Mutations in a minibinder against a CBM6 domain-containing protein

The target was a CBM6 domain-containing protein from Melissococcus plutonius.

Target sequence: MQLGADQAYGGSVYQEIQLPKGKYHFCLDKNSLGDLDIAKVIIQDGKRKTYEFSLKEKTNGWQTKEWKDIEITSGKAKIGLYVKSKTGGHYLKIDNLSLTKQTDE

Starting binder sequence: GRLRHDRWVLQADKDGTVRQRPHNASIDLDADGSAEISAEEDASDAADAETQIVLELAGVVRRFRQTIRDGRLSVREL

Structure prediction before any mutation:
Amino acid sequence: MQLGADQAYGGSVYQEIQLPKGKYHFCLDKNSLGDLDIAKVIIQDGKRKTYEFSLKEKTNGWQTKEWKDIEITSGKAKIGLYVKSKTGGHYLKIDNLSLTKQTDE
Amino acid sequence: GRLRHDRWVLQADKDGTVRQRPHNASIDLDADGSAEISAEEDASDAADAETQIVLELAGVVRRFRQTIRDGRLSVREL
């Protein structure tokens, strides 16, 4: 998955998924050369809590990022990627995104 | 300048895991058209569902319907 342009740009993509209530582990692989003004994933629990995960860090190739203890109480999650760059040639690449229910106790 | 977006298709598996699809149709915004994203794929690990994918690039919003039914996933622009 890639977002970018050879000029200044802003973009987002999101999708709402129905999923069981519970505590979740969020993972993705990212590859970024940096210099993005906005680079983040947002996970929103229905119309309730919003979780924001920065992806602005430069990486040397592909790196796995993970976040734990994401609570879904509404039975649905809106998952979105948000990117903005004031200059061209700055791409964000994402792969292997997953949101996995953590094992109960 | 050319804007690029590809592979943002998520699904909920029957075990409750949300996963990104590895081989989804791409959207090329420089193509000018409302090309139907015809991504009919095997999704036997996914629960039946219907959802929208909402893409915004350079102030232009595009909406797609994702349907998973009987182990098959499809995506098409609305």

All structures and binding effects described here were predicted rather than measured, and experiments might show otherwise.

When Gln20→Asn and Ile53→Phe were introduced into the starting binder, predicted binding declined sharply. Binder Gln20 had lain against target Asp95 and Leu97 and hydrogen-bonded to the backbone of Asn96 and Leu97, while binder Ile53 had rested on target Gln15. The mutant could not be placed reliably on the target, so the cause was unclear, and the starting design was kept.

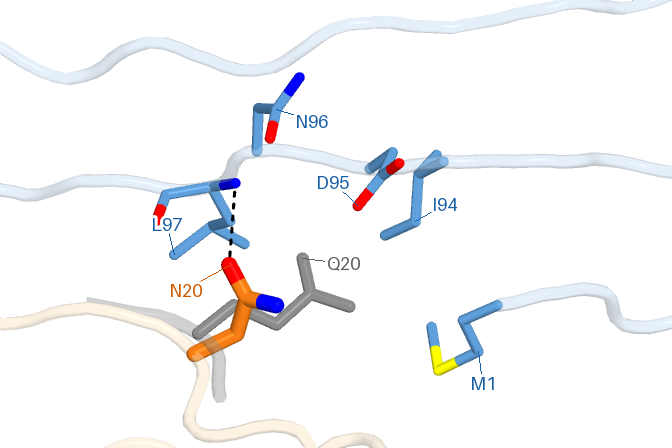
Gln20→Asn near target Asp95, Asn96 and Leu97, with the old side chain in gray, the new one in orange and target residues in blue. The close-ups each come from a single predicted structure, whose polar contacts are dashed; some don't hold up in repeat predictions, and the text doesn't count them.

In the second trial, the binder bearing Leu57→Tyr outperformed the starting design in predicted binding and became the best design so far. The leucine had contacted target Leu3, whereas the tyrosine lay against target Ala5 and Gln7 and hydrogen-bonded to Asp6 and Gln7. A ring tipped with a hydroxyl probably suited this polar loop. The binder's strand also slid along the target, so that binder Gln52 replaced Val54 as the backbone partner of target Tyr14, and Val54 paired with target Ser12.

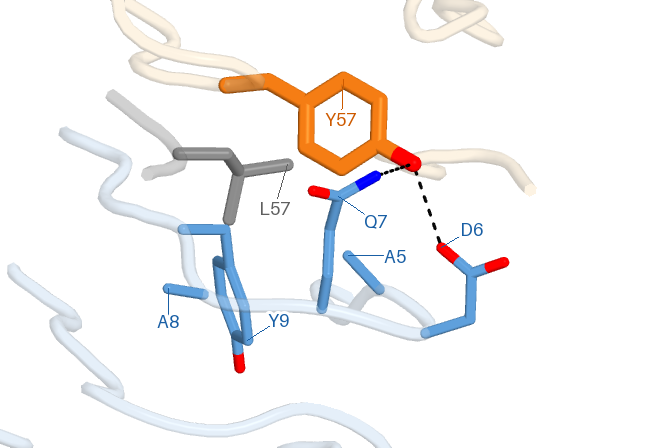
Leu57→Tyr beside target Ala5, Asp6 and Gln7, with the old binder laid onto the new pose.

His5→Leu with Gln52→Glu, in the third trial, was predicted to leave the binder holding the target far less tightly, and was discarded. Binder residue 5 moved from target Leu3 to Val13, and residue 52 lost its pairing with target Tyr14, which returned to binder Val54. Binder Leu3 also left target Ala5 and Tyr9. The shift of the whole pose may have mattered more than either side chain.

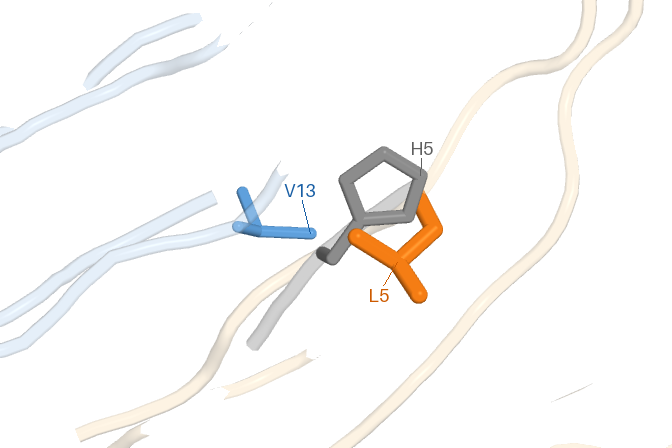
His5→Leu beside target Val13, with the old binder laid onto the new pose.

In the Ala49→Gln, Thr51→Ser and Val54→Phe variant, predicted recognition of the target was poorer than in the best design so far. Binder Gln49 found no lasting partner, although Ser51 hydrogen-bonded to target Gln15. Binder Phe54 paired with and leaned on target Tyr14 instead of Ser12, and binder Asp6 lost its backbone pairing with target Gln2. This altered strand alignment may have been the cost, and none of the three mutations was kept.

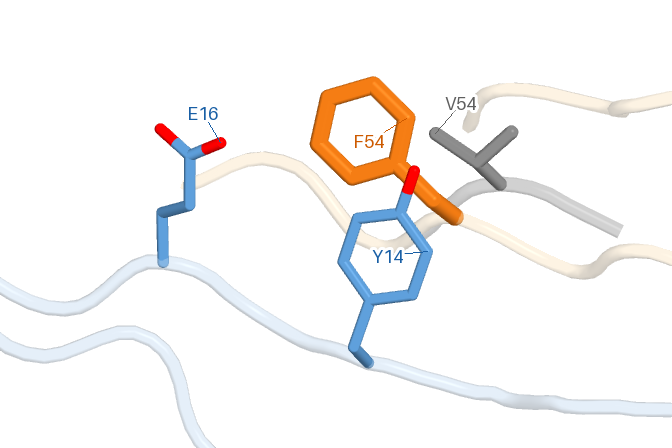
Val54→Phe near target Tyr14 and Glu16, with the old binder laid onto the new pose.

The fifth trial, Val54→Glu in the binder, left predicted binding about as it was and was not adopted. Both residues paired with target Ser12 through the backbone, which probably explained why a charged side chain could stand in for a hydrophobic one.

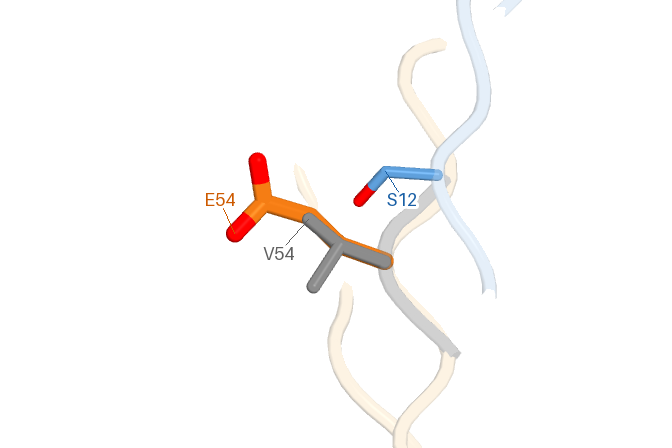
Val54→Glu beside target Ser12.

When Arg4→Glu and Gly16→Lys were introduced into the best design so far, predicted binding fell steeply, and both were dropped. Binder Glu4 kept the backbone bond to target Gly4 and added a hydrogen bond to target Gln2, while binder Lys16 gained a backbone bond to target Lys101. However, binder Arg2 lost its bond to target Asp6, and binder Asp6 its side-chain bond to target Gln2. These losses may have outweighed the gains, though neither mutation could be singled out.

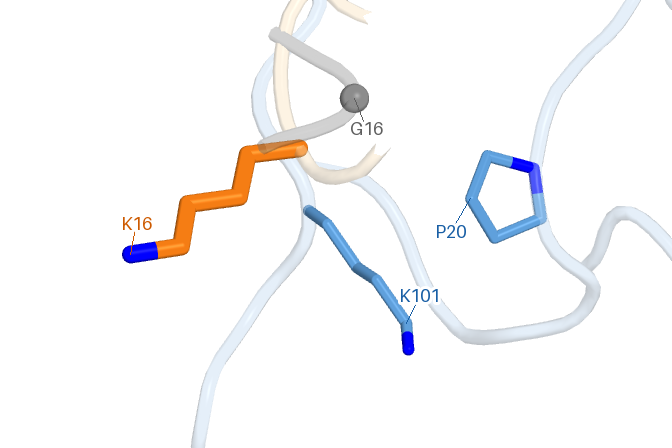
Gly16→Lys near target Pro20 and Lys101.

In the seventh trial, the binder bearing Asp6→Asn, Thr17→Ile and Val54→Ala was predicted to perform like the best design so far, which stayed in place. Binder Asn6 preserved the aspartate's hydrogen bonds to target Gln2, suggesting that the charge was dispensable. Binder residue 17 still only grazed target Leu99 and Thr100, and Ala54 maintained the backbone pairing with target Ser12.

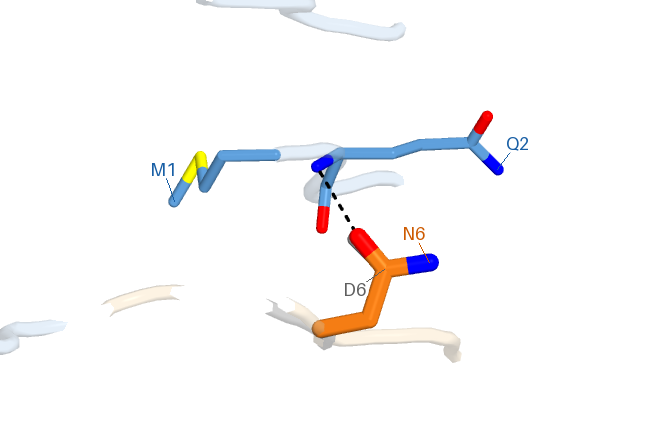
Asp6→Asn near target Met1 and Gln2.

His5→Leu with Glu50→Thr, in the eighth trial, was predicted to tighten binding, and both were carried forward. The histidine had contacted target Leu3, but the leucine reached both Leu3 and Val13, a plausible fit between aliphatic side chains. Binder residue 50 remained marginal to the interface, and binder Trp8 drew away from target Ile79, Gly80 and Leu81. Leucine made the clearer new contact, but its different fate alongside Gln52→Glu suggested that any benefit depended on context.

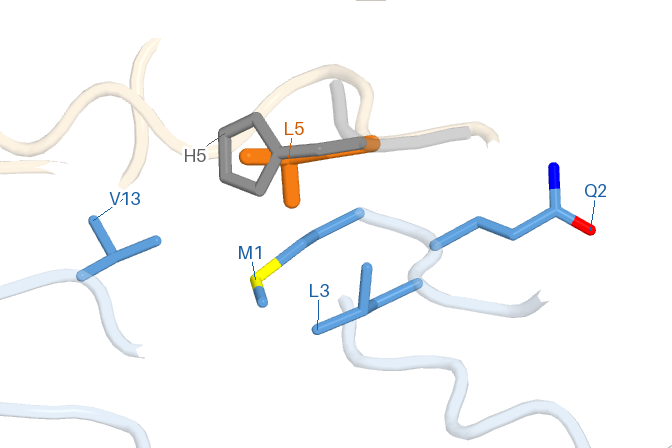
His5→Leu among target Met1, Gln2, Leu3 and Val13.

In a Val54→Glu variant of this updated design, predicted recognition was about equal to that of its parent, which was retained. The backbone bond to target Ser12 again persisted, and a new contact between binder Leu10 and target Ile79 brought no evident benefit.

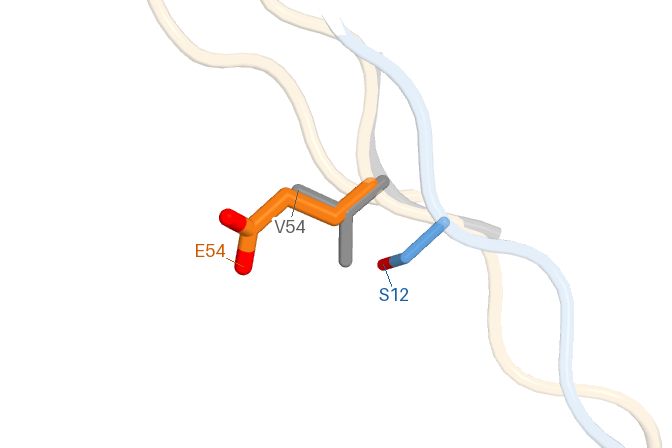
Val54→Glu next to target Ser12.

The tenth trial, Gln20→Asn and Glu77→Val in the binder, weakened predicted binding and was set aside. Binder Asn20 still held target Leu97 but no longer reached Asp95 or the backbone of Asn96. Binder residue 77 had no persistent target contact in either form. The shorter reach of asparagine was thus the likelier cause, consistent with the first trial, although it was never tested alone.

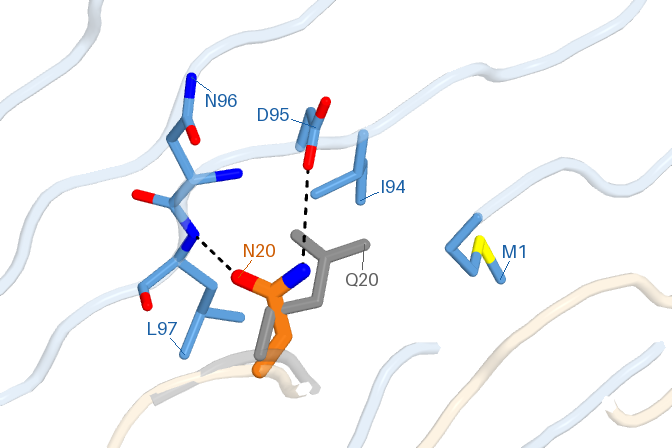
Gln20→Asn near target Asp95, Asn96 and Leu97.

When Asp6→Ala alone was introduced into the best design so far, predicted binding declined sharply, and the aspartate was kept. It had bonded to the backbone of target Gln2 through both its side chain and its own backbone, whereas the alanine scarcely met target Met1 or Gln2. Because even the backbone pairing disappeared, the polar side chain probably helped to seat this end of the binder's strand.

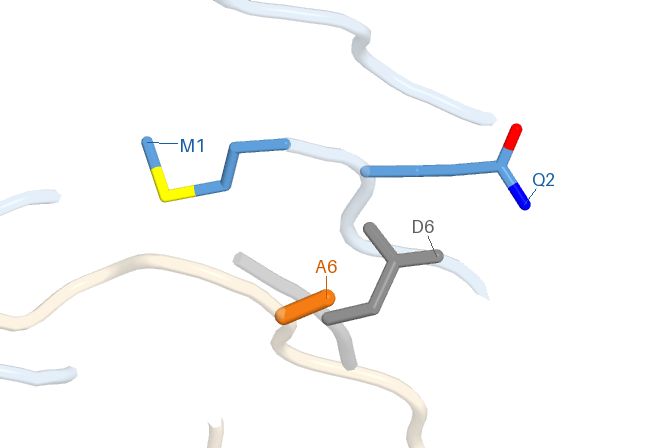
Asp6→Ala near target Met1 and Gln2.

In the twelfth trial, the binder bearing Trp8→Asp and Ala12→Ile fell far short of the best design so far in predicted binding and was rejected. Binder Trp8 had covered target Met1 and Val13. The aspartate gave up that hydrophobic contact and brought a negative charge close to target Asp95. Binder Ile12 gained contact with target Ile17, but this apparently could not offset the lost ring and the likely repulsion.

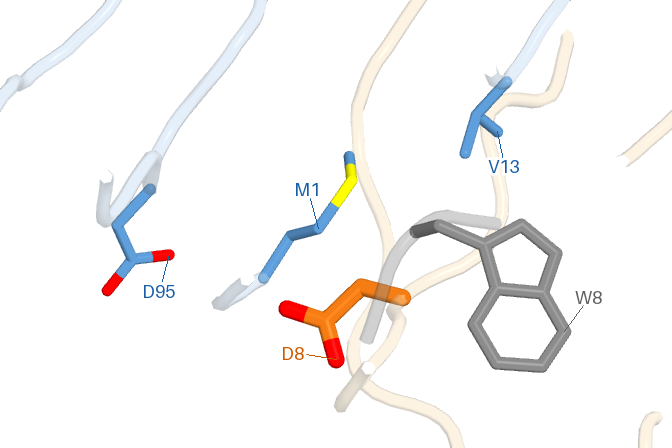
Trp8→Asp among target Met1, Val13 and Asp95.

Gly1→Leu, Asp6→Ser and Val18→Ala, combined in the thirteenth trial, were predicted to loosen binding and were not retained. Binder Leu1 gained contact with target Leu3, Gly4, Ala5 and Tyr9, but binder Ser6, like alanine before it, lost the bonds to target Gln2. Binder Ala18 kept its backbone pairing with target Leu99 while vacating the hydrophobic patch of Ile17, Leu19, Ile79 and Leu99 that valine had filled. Either truncation could have been responsible.

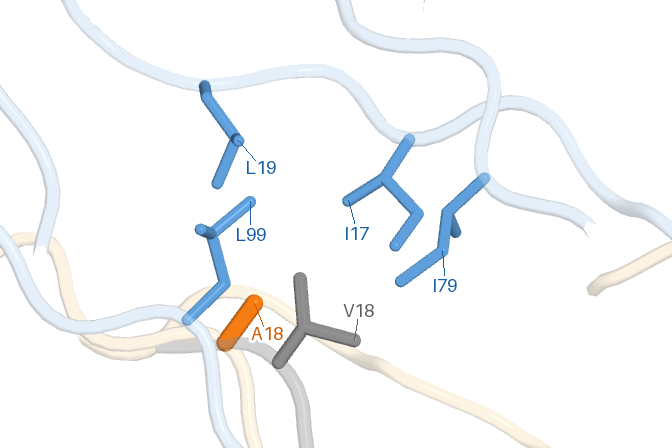
Val18→Ala facing target Ile17, Leu19, Ile79 and Leu99.

In the Leu5→Phe, Leu10→Gln and Leu55→Arg variant, predicted recognition was far poorer than in the best design so far, which was unchanged. Binder Phe5 lost the leucine's hold on target Leu3 and Val13, perhaps because the ring was too bulky. Binder Gln10 gave up close contact with target Leu97 and a backbone hydrogen bond to target Gln15. Binder Arg55 reached target Leu3 and the backbone of Ser12, but binder Arg4 came unpaired from target Gly4, so the damage could not be traced to one site.

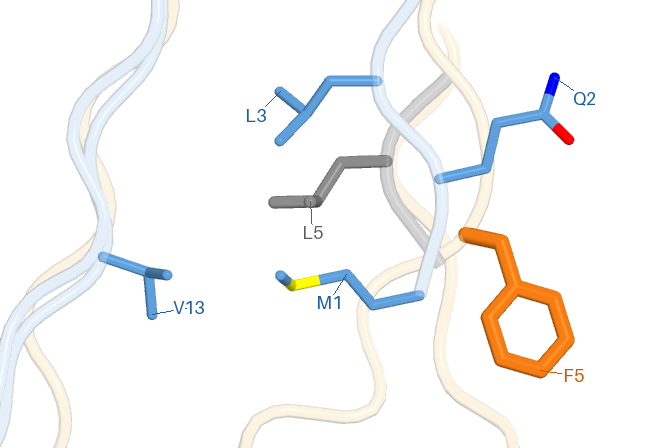
Leu5→Phe near target Met1, Gln2, Leu3 and Val13.

The fifteenth trial, Gly1→Ser, Val54→Glu and Tyr57→Leu in the binder, weakened predicted binding and was discarded. Binder Ser1 gained a backbone hydrogen bond to target Asp6, and Glu54 paired with target Ser12 as before. Binder Leu57 still touched target Gln7 but lost the tyrosine's contact with Ala5 and its hydrogen bond to Asp6. Since Val54→Glu had been neutral and Leu57→Tyr favorable in the predictions, removing the tyrosine was the likeliest cause.

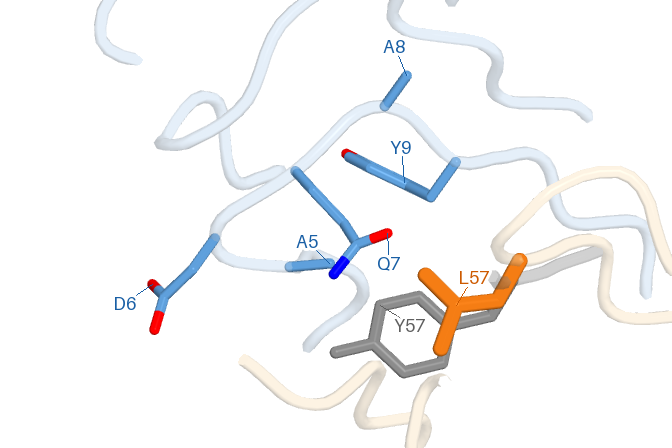
Tyr57→Leu beside target Ala5, Asp6 and Gln7.

When Leu3→Tyr and Ala58→Gln were introduced into the best design so far, predicted binding held roughly steady, and neither was adopted. Binder Tyr3 kept the leucine's contacts with target Leu3, Ala5 and Tyr9 and added a hydrogen bond to the backbone of target Gly10. Binder residue 58 only brushed target Gln7 and Ala8 in either form. The contacts did not explain why the added bond brought no gain.

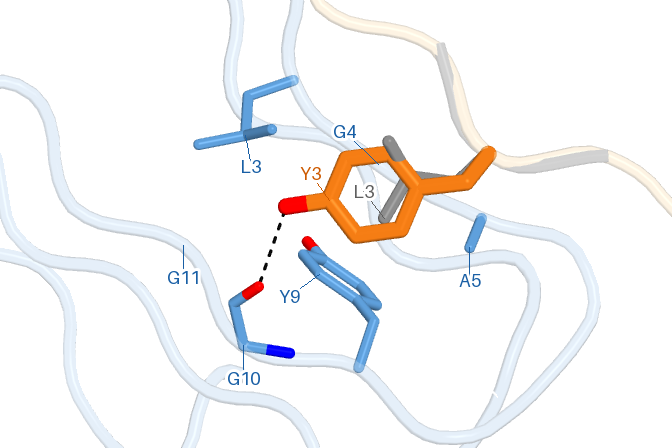
Leu3→Tyr among target Leu3, Ala5, Tyr9 and Gly10.

In the seventeenth trial, the binder bearing Arg2→Gly, Asp6→Glu and Gln52→Glu outperformed the best design so far in predicted binding, and all three were kept. Binder Gly2 added a backbone-to-backbone bond with target Asp6, perhaps helped by its flexibility. Binder Glu6 lost the aspartate's side-chain bond but lay against target Gln2 and preserved the backbone pairing. Binder Glu52 held target Tyr14 as glutamine had, so glutamate did not inevitably disturb the pose as seen in the third trial. Binder Tyr57 also regained a hydrogen bond to target Gln7. No single mutation could be credited.

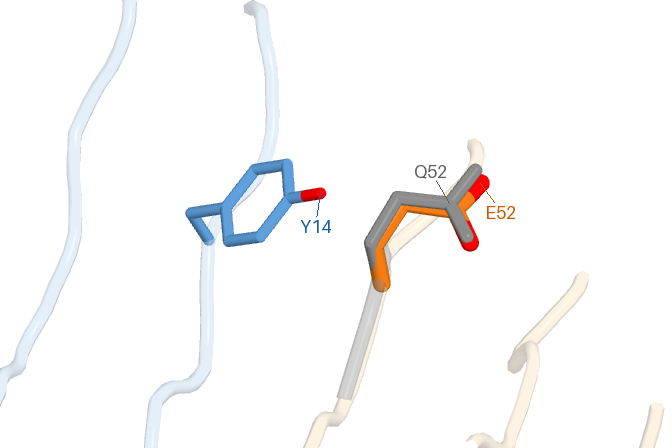
Gln52→Glu beside target Tyr14.

This design was the best overall, with a confidently modelled interface and far better predicted binding than the starting binder. It carried Arg2→Gly, His5→Leu, Asp6→Glu, Glu50→Thr, Gln52→Glu and Leu57→Tyr.

Final binder sequence: GGLRLERWVLQADKDGTVRQRPHNASIDLDADGSAEISAEEDASDAADATTEIVLEYAGVVRRFRQTIRDGRLSVREL

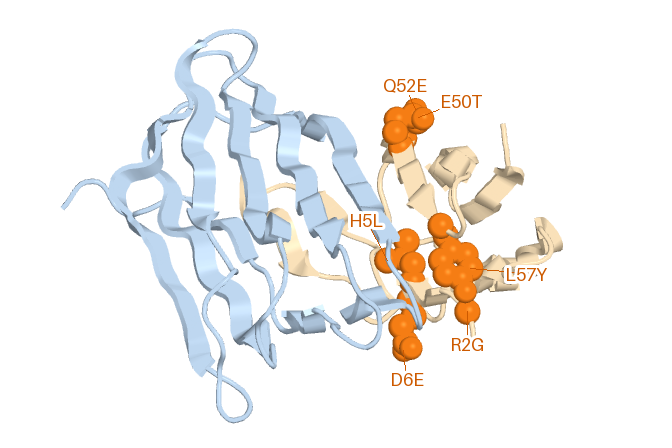
The final complex, with the target in pale blue, the binder in pale orange and the side chains that differ from the start as orange spheres.

Taken together, the predictions favored a binder that paired its backbone with three stretches of the target. Binder residues 2, 4 and 6 met target Asp6, Gly4 and Gln2; residues 52, 54 and 56 met target Tyr14, Ser12 and Gly10; and residues 18 and 20 met target Leu99 and Leu97. Hydrophobic side chains filled in around these strands: binder Leu5 and Trp8 over target Leu3, Val13 and Met1, binder Leu10 on target Leu97, and binder Val18 in the patch around target Ile17 and Leu99. Binder position 3 accepted leucine or tyrosine, and position 54 accepted valine, alanine or glutamate.

Among polar contacts, the predictions favored tyrosine at binder position 57 for the target's Asp6 and Gln7 loop, glutamine at position 20 to reach target Asn96, and aspartate, asparagine or glutamate at position 6 rather than alanine or serine. Only the preference for Tyr57 and the cost of Ala6 were isolated by single mutations. With that caution, the predictions argued against a negative charge at binder position 8 near target Asp95, phenylalanine at positions 5 and 54, shorter side chains at positions 18 and 20, and new contacts gained at the expense of the backbone pairing.